The target is the SseB protein N-terminal domain-containing protein from Campylobacter.

Target sequence: MRENKPFQSLLQTQKHRSKHNKEGKMLDEILDDERFSAMMKEHVFECVEYLLQNDRPFSAMTNLDLVKFDPELPEYIKSTFNAPVIVFTLAGYTFNSAKLTPEELSFEAGFGKENFASVVSFPLGAIMQILVENSPILVNFSIYKSQKNQLEKSMSALMSNPNNKDLFKK

Starting nanobody, numbered sequentially along the chain: QVQLQESGGGLVQAGGSLRLSCKASGITVRLSIMTWYRQAPGKERELVALIVHVGLTKTVDSVKGRFTISRDNVQNTVYLEMNNLKPEDTAVYYCNAKDVLSYRSYWGQGTQVTVSS

Predicted complex (target, then binder):
């Protein structure tokens, strides 16, 4: 109780700027904070774990630069990627192939018209949204730390899959 | 009451630079996917650059290395830095905001960029 009054008084005496100048900076500091990012990763883990354990199909909107494909996708498939994000839908066979750890999600998926098979893996912090029936049930606004080491100045020819339309339409 | 207001367009000679701004109100840029589009006369609107809520960016190949999207979350504003402008960059440039919570999409009125040779 007593801390609130000194805190509020301190904020008022330092203020010569509009309230709006402070609000955006605090938001950035929280969303970029490493502890916040770790907390969001834990929530992503729990959400994916719940969905897998309860046999609930879902989609994950994921930072494409952090995704590993094994085997690597052929160039004719990679050239269709034109966004920095990819939405993976985990249903049927792909859902049943999923393996989850506290750090990583992996699964087997098919790509392109020939259904090229590849094992997909990425850190949980790369998940930006989890969707069920096209509705987001979890949004991760934080910055995954290794993203800044993998963000080059330019991102070349990234994939556009059918779900990329959902990011840019509506 | 979402509003997107573009500014910074104008007439510039080839090789020149412009910085477009998109000031948002009623929507939070940091919690949105922000996209610049352009539309030349008689052509369809095309994506130029985007920045997603976690800060990842994309620019299309035709402007790669010349255009840079960025944002200022304190000012709630998105920028398109356009360098080494070419006559083919002449278009109306539009700001689009998609709220990642509601998936609602909002458009600005556009700003004209004209590049003379």
């Amino acid at each position: 109780m007593r801390e609130n009054k000194p805190f509020q008084s301190l904020l008022q005496t330092q203020k010569h700027r509009s309230k709006h100048n402070k609000e955006g900076k605090m938001l950035d500091e929280i969303l970029d904070d490493e502890r916040f990012s770790a907390m969001m990763k834990e929530h992503v883990f729990e959400c994916v774990e719940y969905l897998l354990q309860n046999d609930r199909p879902f989609s994950a909107m994921t930072n494409l630069d952090l995704v590993k494909f094994d085997p690597e996708l052929p160039e004719y498939i990679k050239s269709t990627f034109n966004a920095p994000v990819i939405v993976f839908t985990l249903a049927g066979y792909t859902f049943n192939s999923a393996k989850l750890t506290p750090e990583e999600l992996s699964f087997e998926a098919g790509f392109g018209k020939e259904n090229f098979a590849s094992v997909v893996s990425f850190p949980l912090g790369a998940i930006m949204q989890i969707l069920v029936e096209n509705s987001p049930i979890l949004v991760n606004f934080s910055i995954y730390k290794s993203q800044k080491n993998q963000l080059e100045k330019s991102m070349s020819a990234l994939m556009s899959n059918p779900n990329n339309k959902d990011l840019f339409k509506k | 009451q979402v509003q997107l207001q573009e500014s910074g367009g104008g007439l510039v000679q080839a090789g020149g630079s412009l910085r477009l701004s998109c000031k948002a109100s009623g929507i939070t840029v940091r919690l949105s996917i922000m996209t610049w589009y352009r539309q030349a006369p008689g052509k369809e609107r095309e994506l130029v650059a985007l920045i997603v809520h976690v800060g990842l960016t994309k620019t299309v190949d035709s402007v790669k290395g010349r255009f840079t999207i960025s944002r200022d979350n304190v000012q709630n504003t998105v920028y398109l830095e356009m360098n080494n402008l070419k006559p083919e960059d002449t278009a109306v440039y539009y700001c689009n905001a998609k709220d990642v919570l509601s998936y609602r999409s909002y458009w600005g009125q556009g700003t004209q960029v004209t590049v003379s040779s």

Every structure and every effect on binding described here comes from computation, not from experiment.

## Trial 1: position 54

What does Val54Tyr, in the nanobody's CDR2 loop, do to the starting design?

Result: Predicted binding is weaker. Val54 rests against Met128, on a strand of the target, a natural pairing of two nonpolar side chains. Tyrosine may be too bulky for that spot, though the model cannot place the variant reliably enough to show this. The starting sequence remains the working design, the best so far and the base for the next trial.

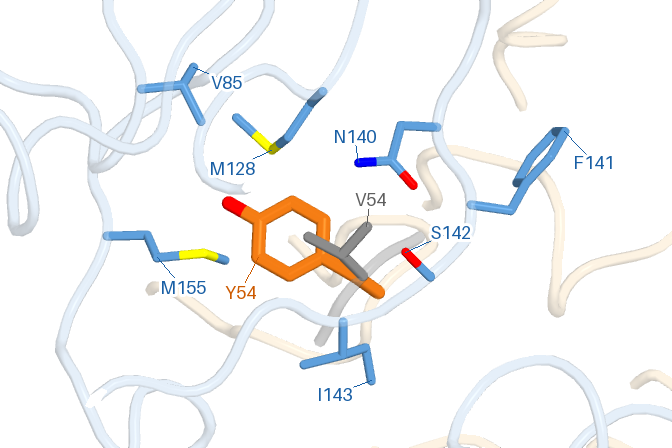
Val54Tyr near target Met128 and Phe141, with the old side chain in gray, the new one in orange and target residues in blue. Dashes in these pictures mark polar contacts in a single prediction; the text follows the consensus of the predictions, so the two can differ.

## Trial 2: positions 56 and 98

How does the binder fare with Leu56Lys in CDR2 and Lys98Arg in CDR3?

Result: The calculation disfavors the pair, and neither is kept. Leu56 lies against the target's Asn63 and Pro84, while Lys98 has no stable contact. Putting a charge in place of the leucine may cost nonpolar packing, but the variant's position is uncertain and the two effects cannot be separated.

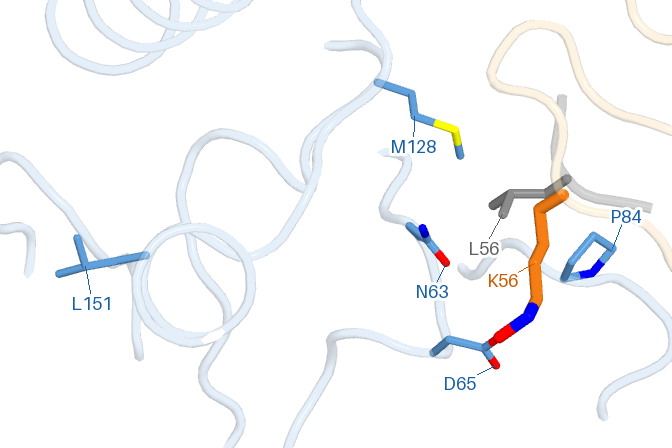
Leu56Lys with target Asn63, Asp65 and Pro84.

## Trial 3: positions 55 and 105

What follows from Gly55Ala in CDR2 together with Ser105Thr in CDR3?

Result: This variant is less likely to bind, by the model, and is set aside. Neither original residue touches the target consistently, and no dependable complex emerges, so contacts do not explain the outcome. Each mutation adds a methyl group, which could alter a loop's preferred shape.

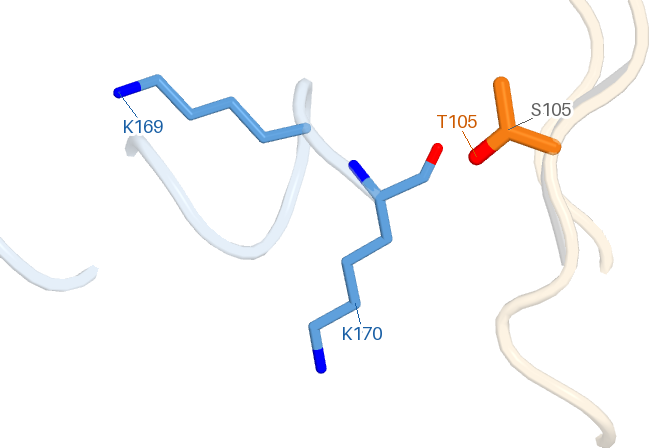
Ser105Thr laid onto the working design's pose, with target Lys169 and Lys170.

## Trial 4: positions 56 and 58

What happens when CDR2 takes both Leu56Arg and Lys58Ile?

Result: Predicted binding weakens, so the working design stands. Both original residues touch the target's Pro84, with Leu56 also meeting Asn63 and Lys58 meeting Asn82. The mutations reverse the charged and nonpolar character of these two neighbors. With no trustworthy placement of the variant, it is unclear which matters more.

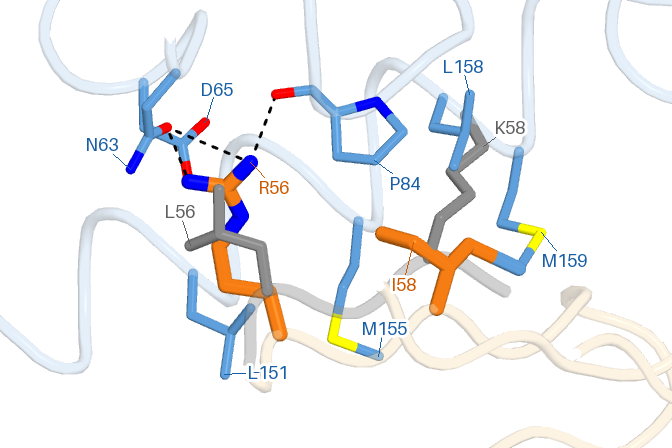
Leu56Arg and Lys58Ile with target Asn63, Asp65 and Pro84.

## Trial 5: positions 56 and 103

What is the effect of Leu56Phe in CDR2 combined with Tyr103Ile in CDR3?

Result: The combination is disfavored by the calculation and dropped. Tyr103 hydrogen-bonds to the target's Gln129 and leans on Pro136, and an isoleucine side chain cannot form that bond. Phenylalanine also puts a rigid ring where Leu56 meets target Asn63 and Pro84. Either could be costly, but the modelled complex is too uncertain to say.

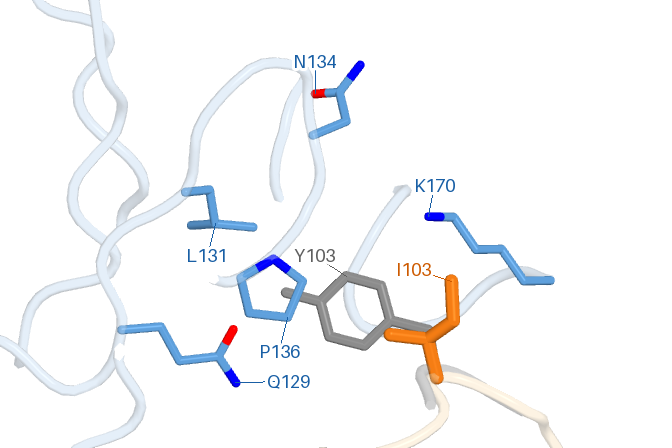
Tyr103Ile laid onto the working design's pose, with target Gln129 and Pro136.

## Trial 6: position 58

What does Lys58Val do on its own in CDR2?

Result: By the model, binding becomes less likely, and Lys58 stays. The lysine lies along Asn82 and Pro84 in a target loop. Valine, like the isoleucine in trial 4, is nonpolar and branched close to the backbone. That may suit this loop poorly, although neither variant is placed with confidence.

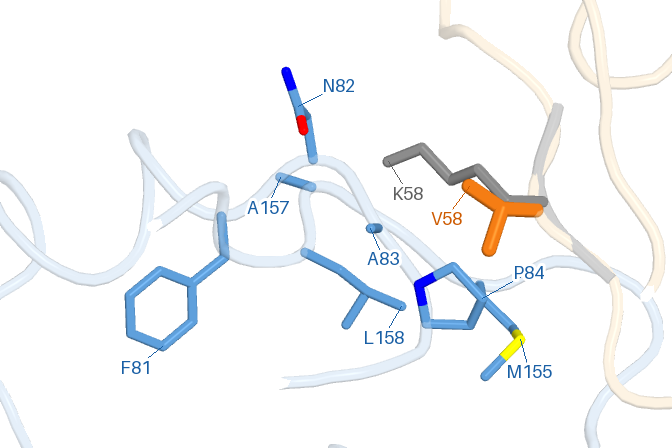
Lys58Val laid onto the working design's pose, with target Asn82, Ala83 and Pro84.

## Trial 7: position 31

How does the design respond to Leu31Asn in CDR1?

Result: Predicted binding is weaker, and the mutation is discarded. The binder's Leu31 sits against the ring of target Phe141. Asparagine is similar in size but polar, so it plausibly makes a poorer partner for that ring. The variant's own contacts cannot be established.

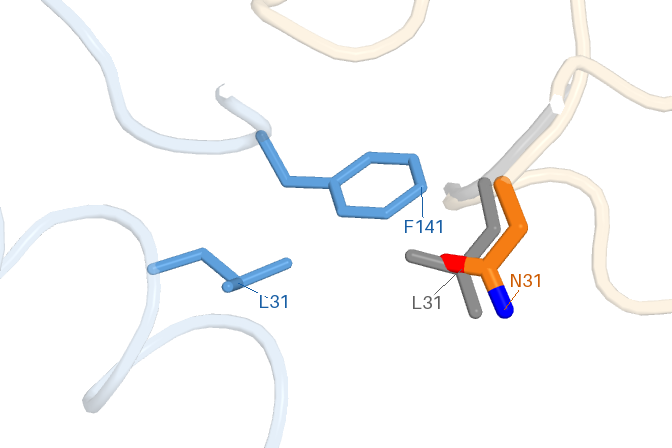
Binder Leu31Asn laid onto the working design's pose, with the target's Leu31 and Phe141.

## Trial 8: positions 57 and 103

What comes of pairing Thr57Val in CDR2 with Tyr103Ile in CDR3?

Result: The calculation disfavors this pair, leaving the working design unchanged. Thr57 only grazes target Pro84, whereas Tyr103 supplies the hydrogen bond to target Gln129. Trials 5 and 8 both remove that bond and both lack a reliable complex. This casts suspicion on Ile103 without isolating its effect.

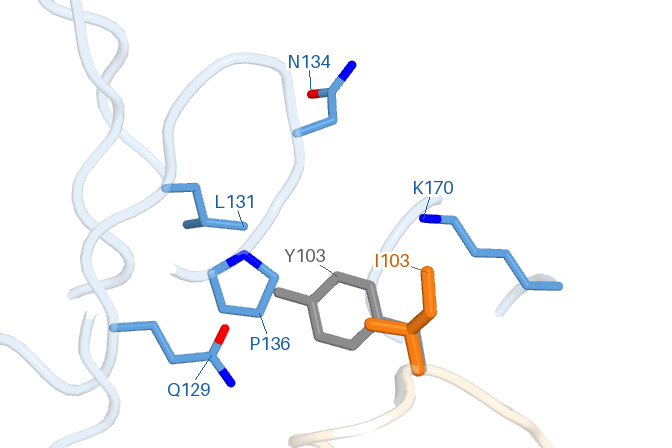
Tyr103Ile from this pair, laid onto the working design's pose, with target Gln129, Leu131 and Pro136.

## Trial 9: position 54

What does Val54Trp do in CDR2?

Result: The variant is less likely to bind, by the model, so valine is retained. As with tyrosine, the contact with target Met128 gives way to an uncertain placement. The similar outcome for two large aromatics suggests that room is limited here.

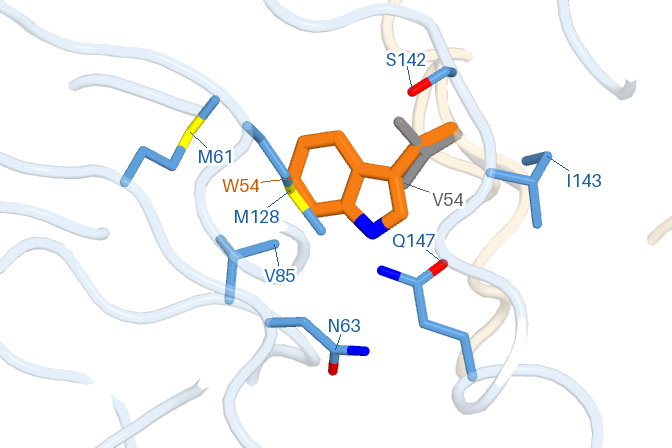
Val54Trp laid onto the working design's pose, with target Asn63, Val85 and Met128.

## Trial 10: position 31

How does Leu31Phe in CDR1 compare with the working design?

Result: It is disfavored by the calculation and is not adopted. Phenylalanine could in principle stack with target Phe141, which the leucine touches, but no convincing complex appears. Together with the asparagine result, this suggests that both shape and nonpolar character matter at this position.

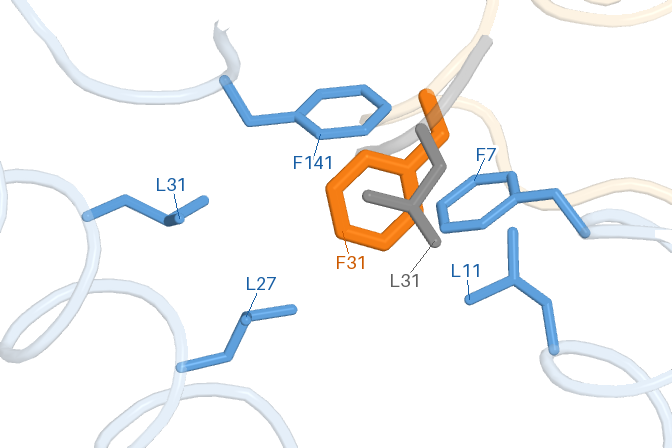
Binder Leu31Phe with the target's Leu27, Leu31 and Phe141.

## Trial 11: positions 50 and 53

What happens with Leu50Ile and His53Phe, both in CDR2?

Result: Predicted binding is much stronger, and both mutations enter the working design. Ile50 touches target Pro84, just as leucine does. Phe53 keeps the histidine's contacts with target Met128 and Phe141 and adds Val139. A fully nonpolar ring plausibly suits these three hydrophobic residues better than the polar ring of histidine.

Elsewhere, binder Arg30 gains a salt bridge to Asp28 on a target helix, and the backbone of binder Val100 gains a hydrogen bond to target Gln129. Binder Leu101 loses touch with Val139. Position 53 shows the clearer local change, but the gain belongs to the pair.

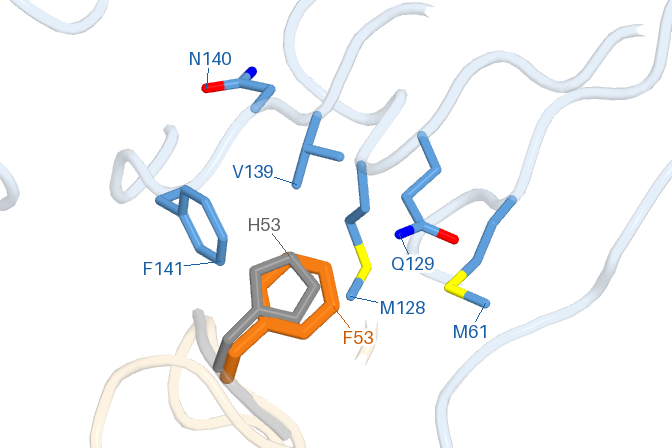
His53Phe with target Met128, Val139 and Phe141.

## Trial 12: positions 58 and 100

What is the outcome of Lys58Ser in CDR2 alongside Val100Met in CDR3?

Result: The calculation favors the pair, and both are carried forward. In the design from trial 11, Lys58 touches target Ala83. Ser58 keeps that contact, adds Pro84 and hydrogen-bonds to the backbone of Asn82. Its small hydroxyl offers this loop something that valine and isoleucine cannot.

Met100 stays against target Phe141, though the backbone bond to Gln129 is lost. The binder also shifts on the target, and its Leu101 gains contact with Phe141. The benefit cannot be assigned to either mutation alone.

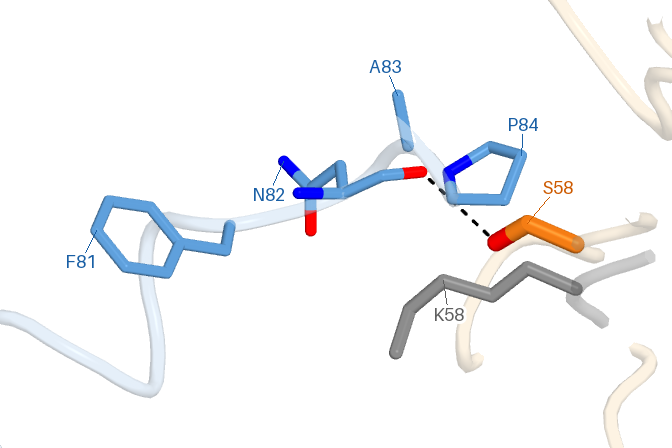
Lys58Ser with target Asn82, Ala83 and Pro84.

## Trial 13: position 53

What does Phe53Ile do in CDR2?

Result: Predicted binding is far weaker, so Phe53 remains. Its ring spans target Met128, Val139 and Phe141, and with isoleucine the model no longer settles on a binding position. Since histidine also supports a complex, a flat ring seems to matter here, beyond hydrophobicity alone.

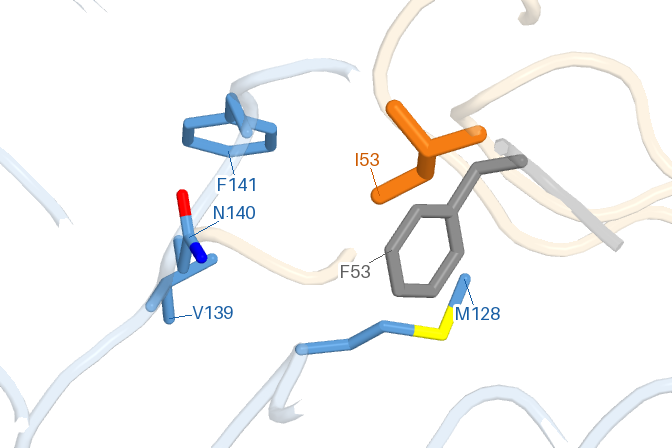
Phe53Ile with target Met128, Val139 and Phe141.

## Trial 14: position 100

How does the binder fare with Met100Trp in CDR3?

Result: It is much less likely to bind, by the model, and methionine is kept. Valine and methionine both fit against target Phe141, but the tryptophan variant has no dependable placement. Its broad, rigid ring system may not fit where the slimmer side chains do.

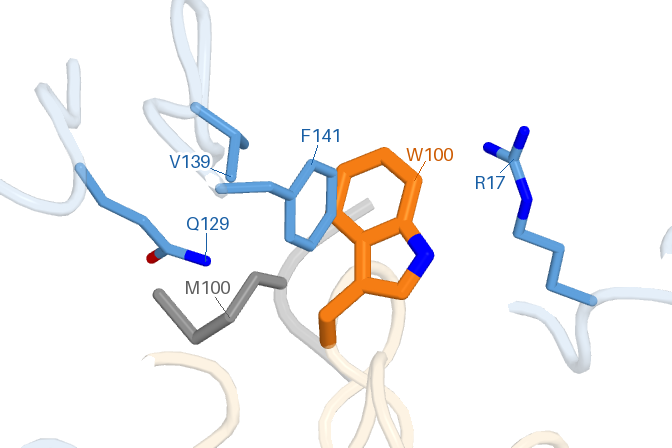
Met100Trp with target Gln129, Val139 and Phe141.

## Trial 15: position 56

What does Leu56Arg do as a single mutation in CDR2?

Result: The calculation disfavors it, and Leu56 stays. Arginine preserves the contacts with target Asn63 and Pro84 and even forms a salt bridge to Asp65, while binder Ser58 loses its contact with Pro84. The new bridge may not repay that disturbance and the cost of drawing charged groups out of water. An added interaction does not guarantee a better interface.

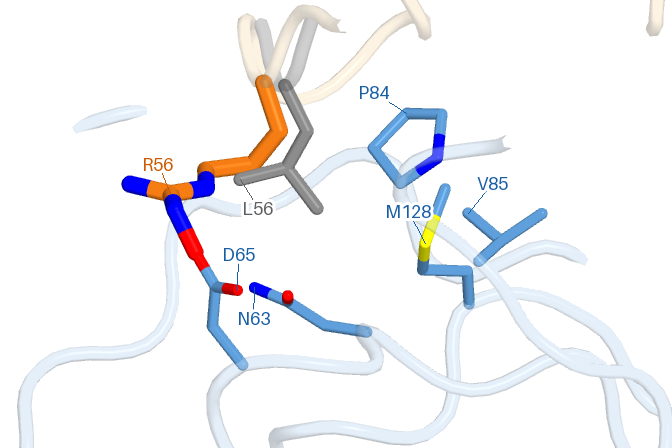
Leu56Arg with target Asn63, Asp65 and Pro84.

## Trial 16: position 103

What is the effect of Tyr103Asn in CDR3?

Result: Predicted binding is stronger, and Asn103 joins the working design. Asparagine keeps the hydrogen bond to target Gln129 and the contact with Pro136, giving up the tyrosine's packing against Gln129. Hydrogen bonding thus appears more important than the ring, which also fits the isoleucine trials.

The effects spread across the interface. Binder Ile33 now meets target Met61, Ile50 reaches Ala83, and the Met100 backbone bonds to Gln129. In exchange, binder Arg30 loses its hydrogen bond to the Phe141 backbone, and framework Asn73 loses its bond and packing with target Asp28. The smaller side chain may let the binder settle differently.

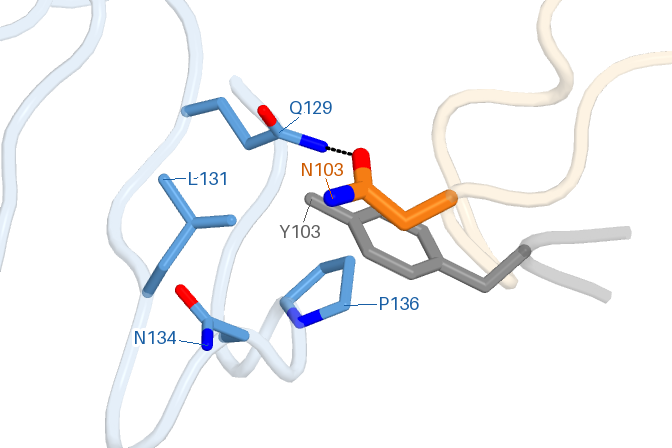
Tyr103Asn with target Gln129 and Pro136.

## Trial 17: position 101

What follows from Leu101Arg in CDR3?

Result: By the model, binding is less likely, and the mutation is left out. Leu101 touches target Val139 and Phe141, whereas arginine retains only Phe141. Binder Met100 gains some packing against Gln129, but this apparently does not make up for a charged side chain covering less of a hydrophobic patch.

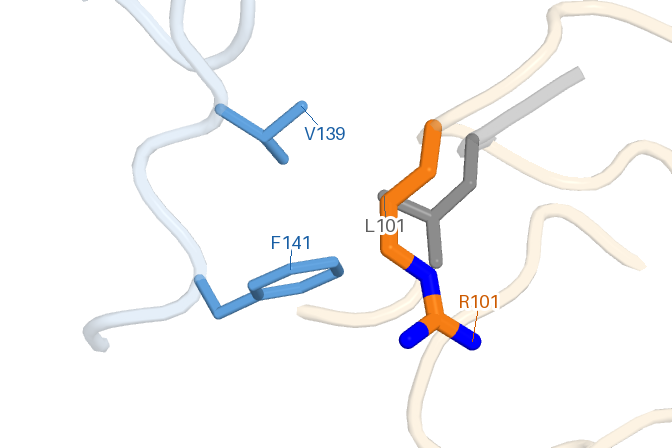
Leu101Arg with target Val139 and Phe141.

## What the target wants

The best design overall comes from trial 16 and carries Leu50Ile, His53Phe, Lys58Ser, Val100Met and Tyr103Asn. Its complex is modelled with confidence, and its predicted binding is far stronger than at the start.

Final sequence: QVQLQESGGGLVQAGGSLRLSCKASGITVRLSIMTWYRQAPGKERELVAIIVFVGLTSTVDSVKGRFTISRDNVQNTVYLEMNNLKPEDTAVYYCNAKDMLSNRSYWGQGTQVTVSS

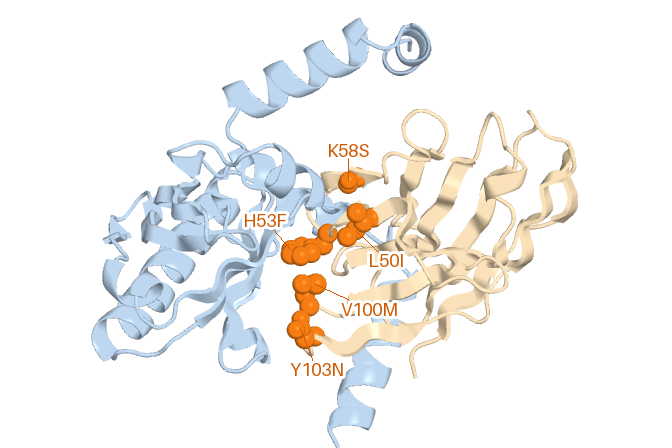
The final complex, with the target in pale blue, the binder in pale orange and the side chains that differ from the start as orange spheres.

The predictions favor close nonpolar cover over the target's Met61, Met128, Val139 and Phe141. On the binder, that means an aromatic ring at 53, preferably phenylalanine, and a compact valine at 54. It also means leucines at 31 and 101 and a slim nonpolar residue such as methionine at 100. Ile33 adds to this patch but is untested.

At the target's Asn82 to Pro84 loop, the favored design uses Ile50, Leu56 and a small polar Ser58, although Ile50 and Ser58 are each tested only within a pair. Polar contacts complete the interface. Binder Asn103 and the Met100 backbone hydrogen-bond to target Gln129, and binder Arg30, also untested, forms a salt bridge with target Asp28.

The predictions argue against large aromatics at 31 and 54, asparagine at 31, isoleucine at 53, valine at 58, tryptophan at 100, and arginine at 56 or 101. Less firmly, they discourage giving up the hydrogen bond at 103. Throughout, they favor matching a side chain's shape and polarity to its site over simply adding bulk or charge.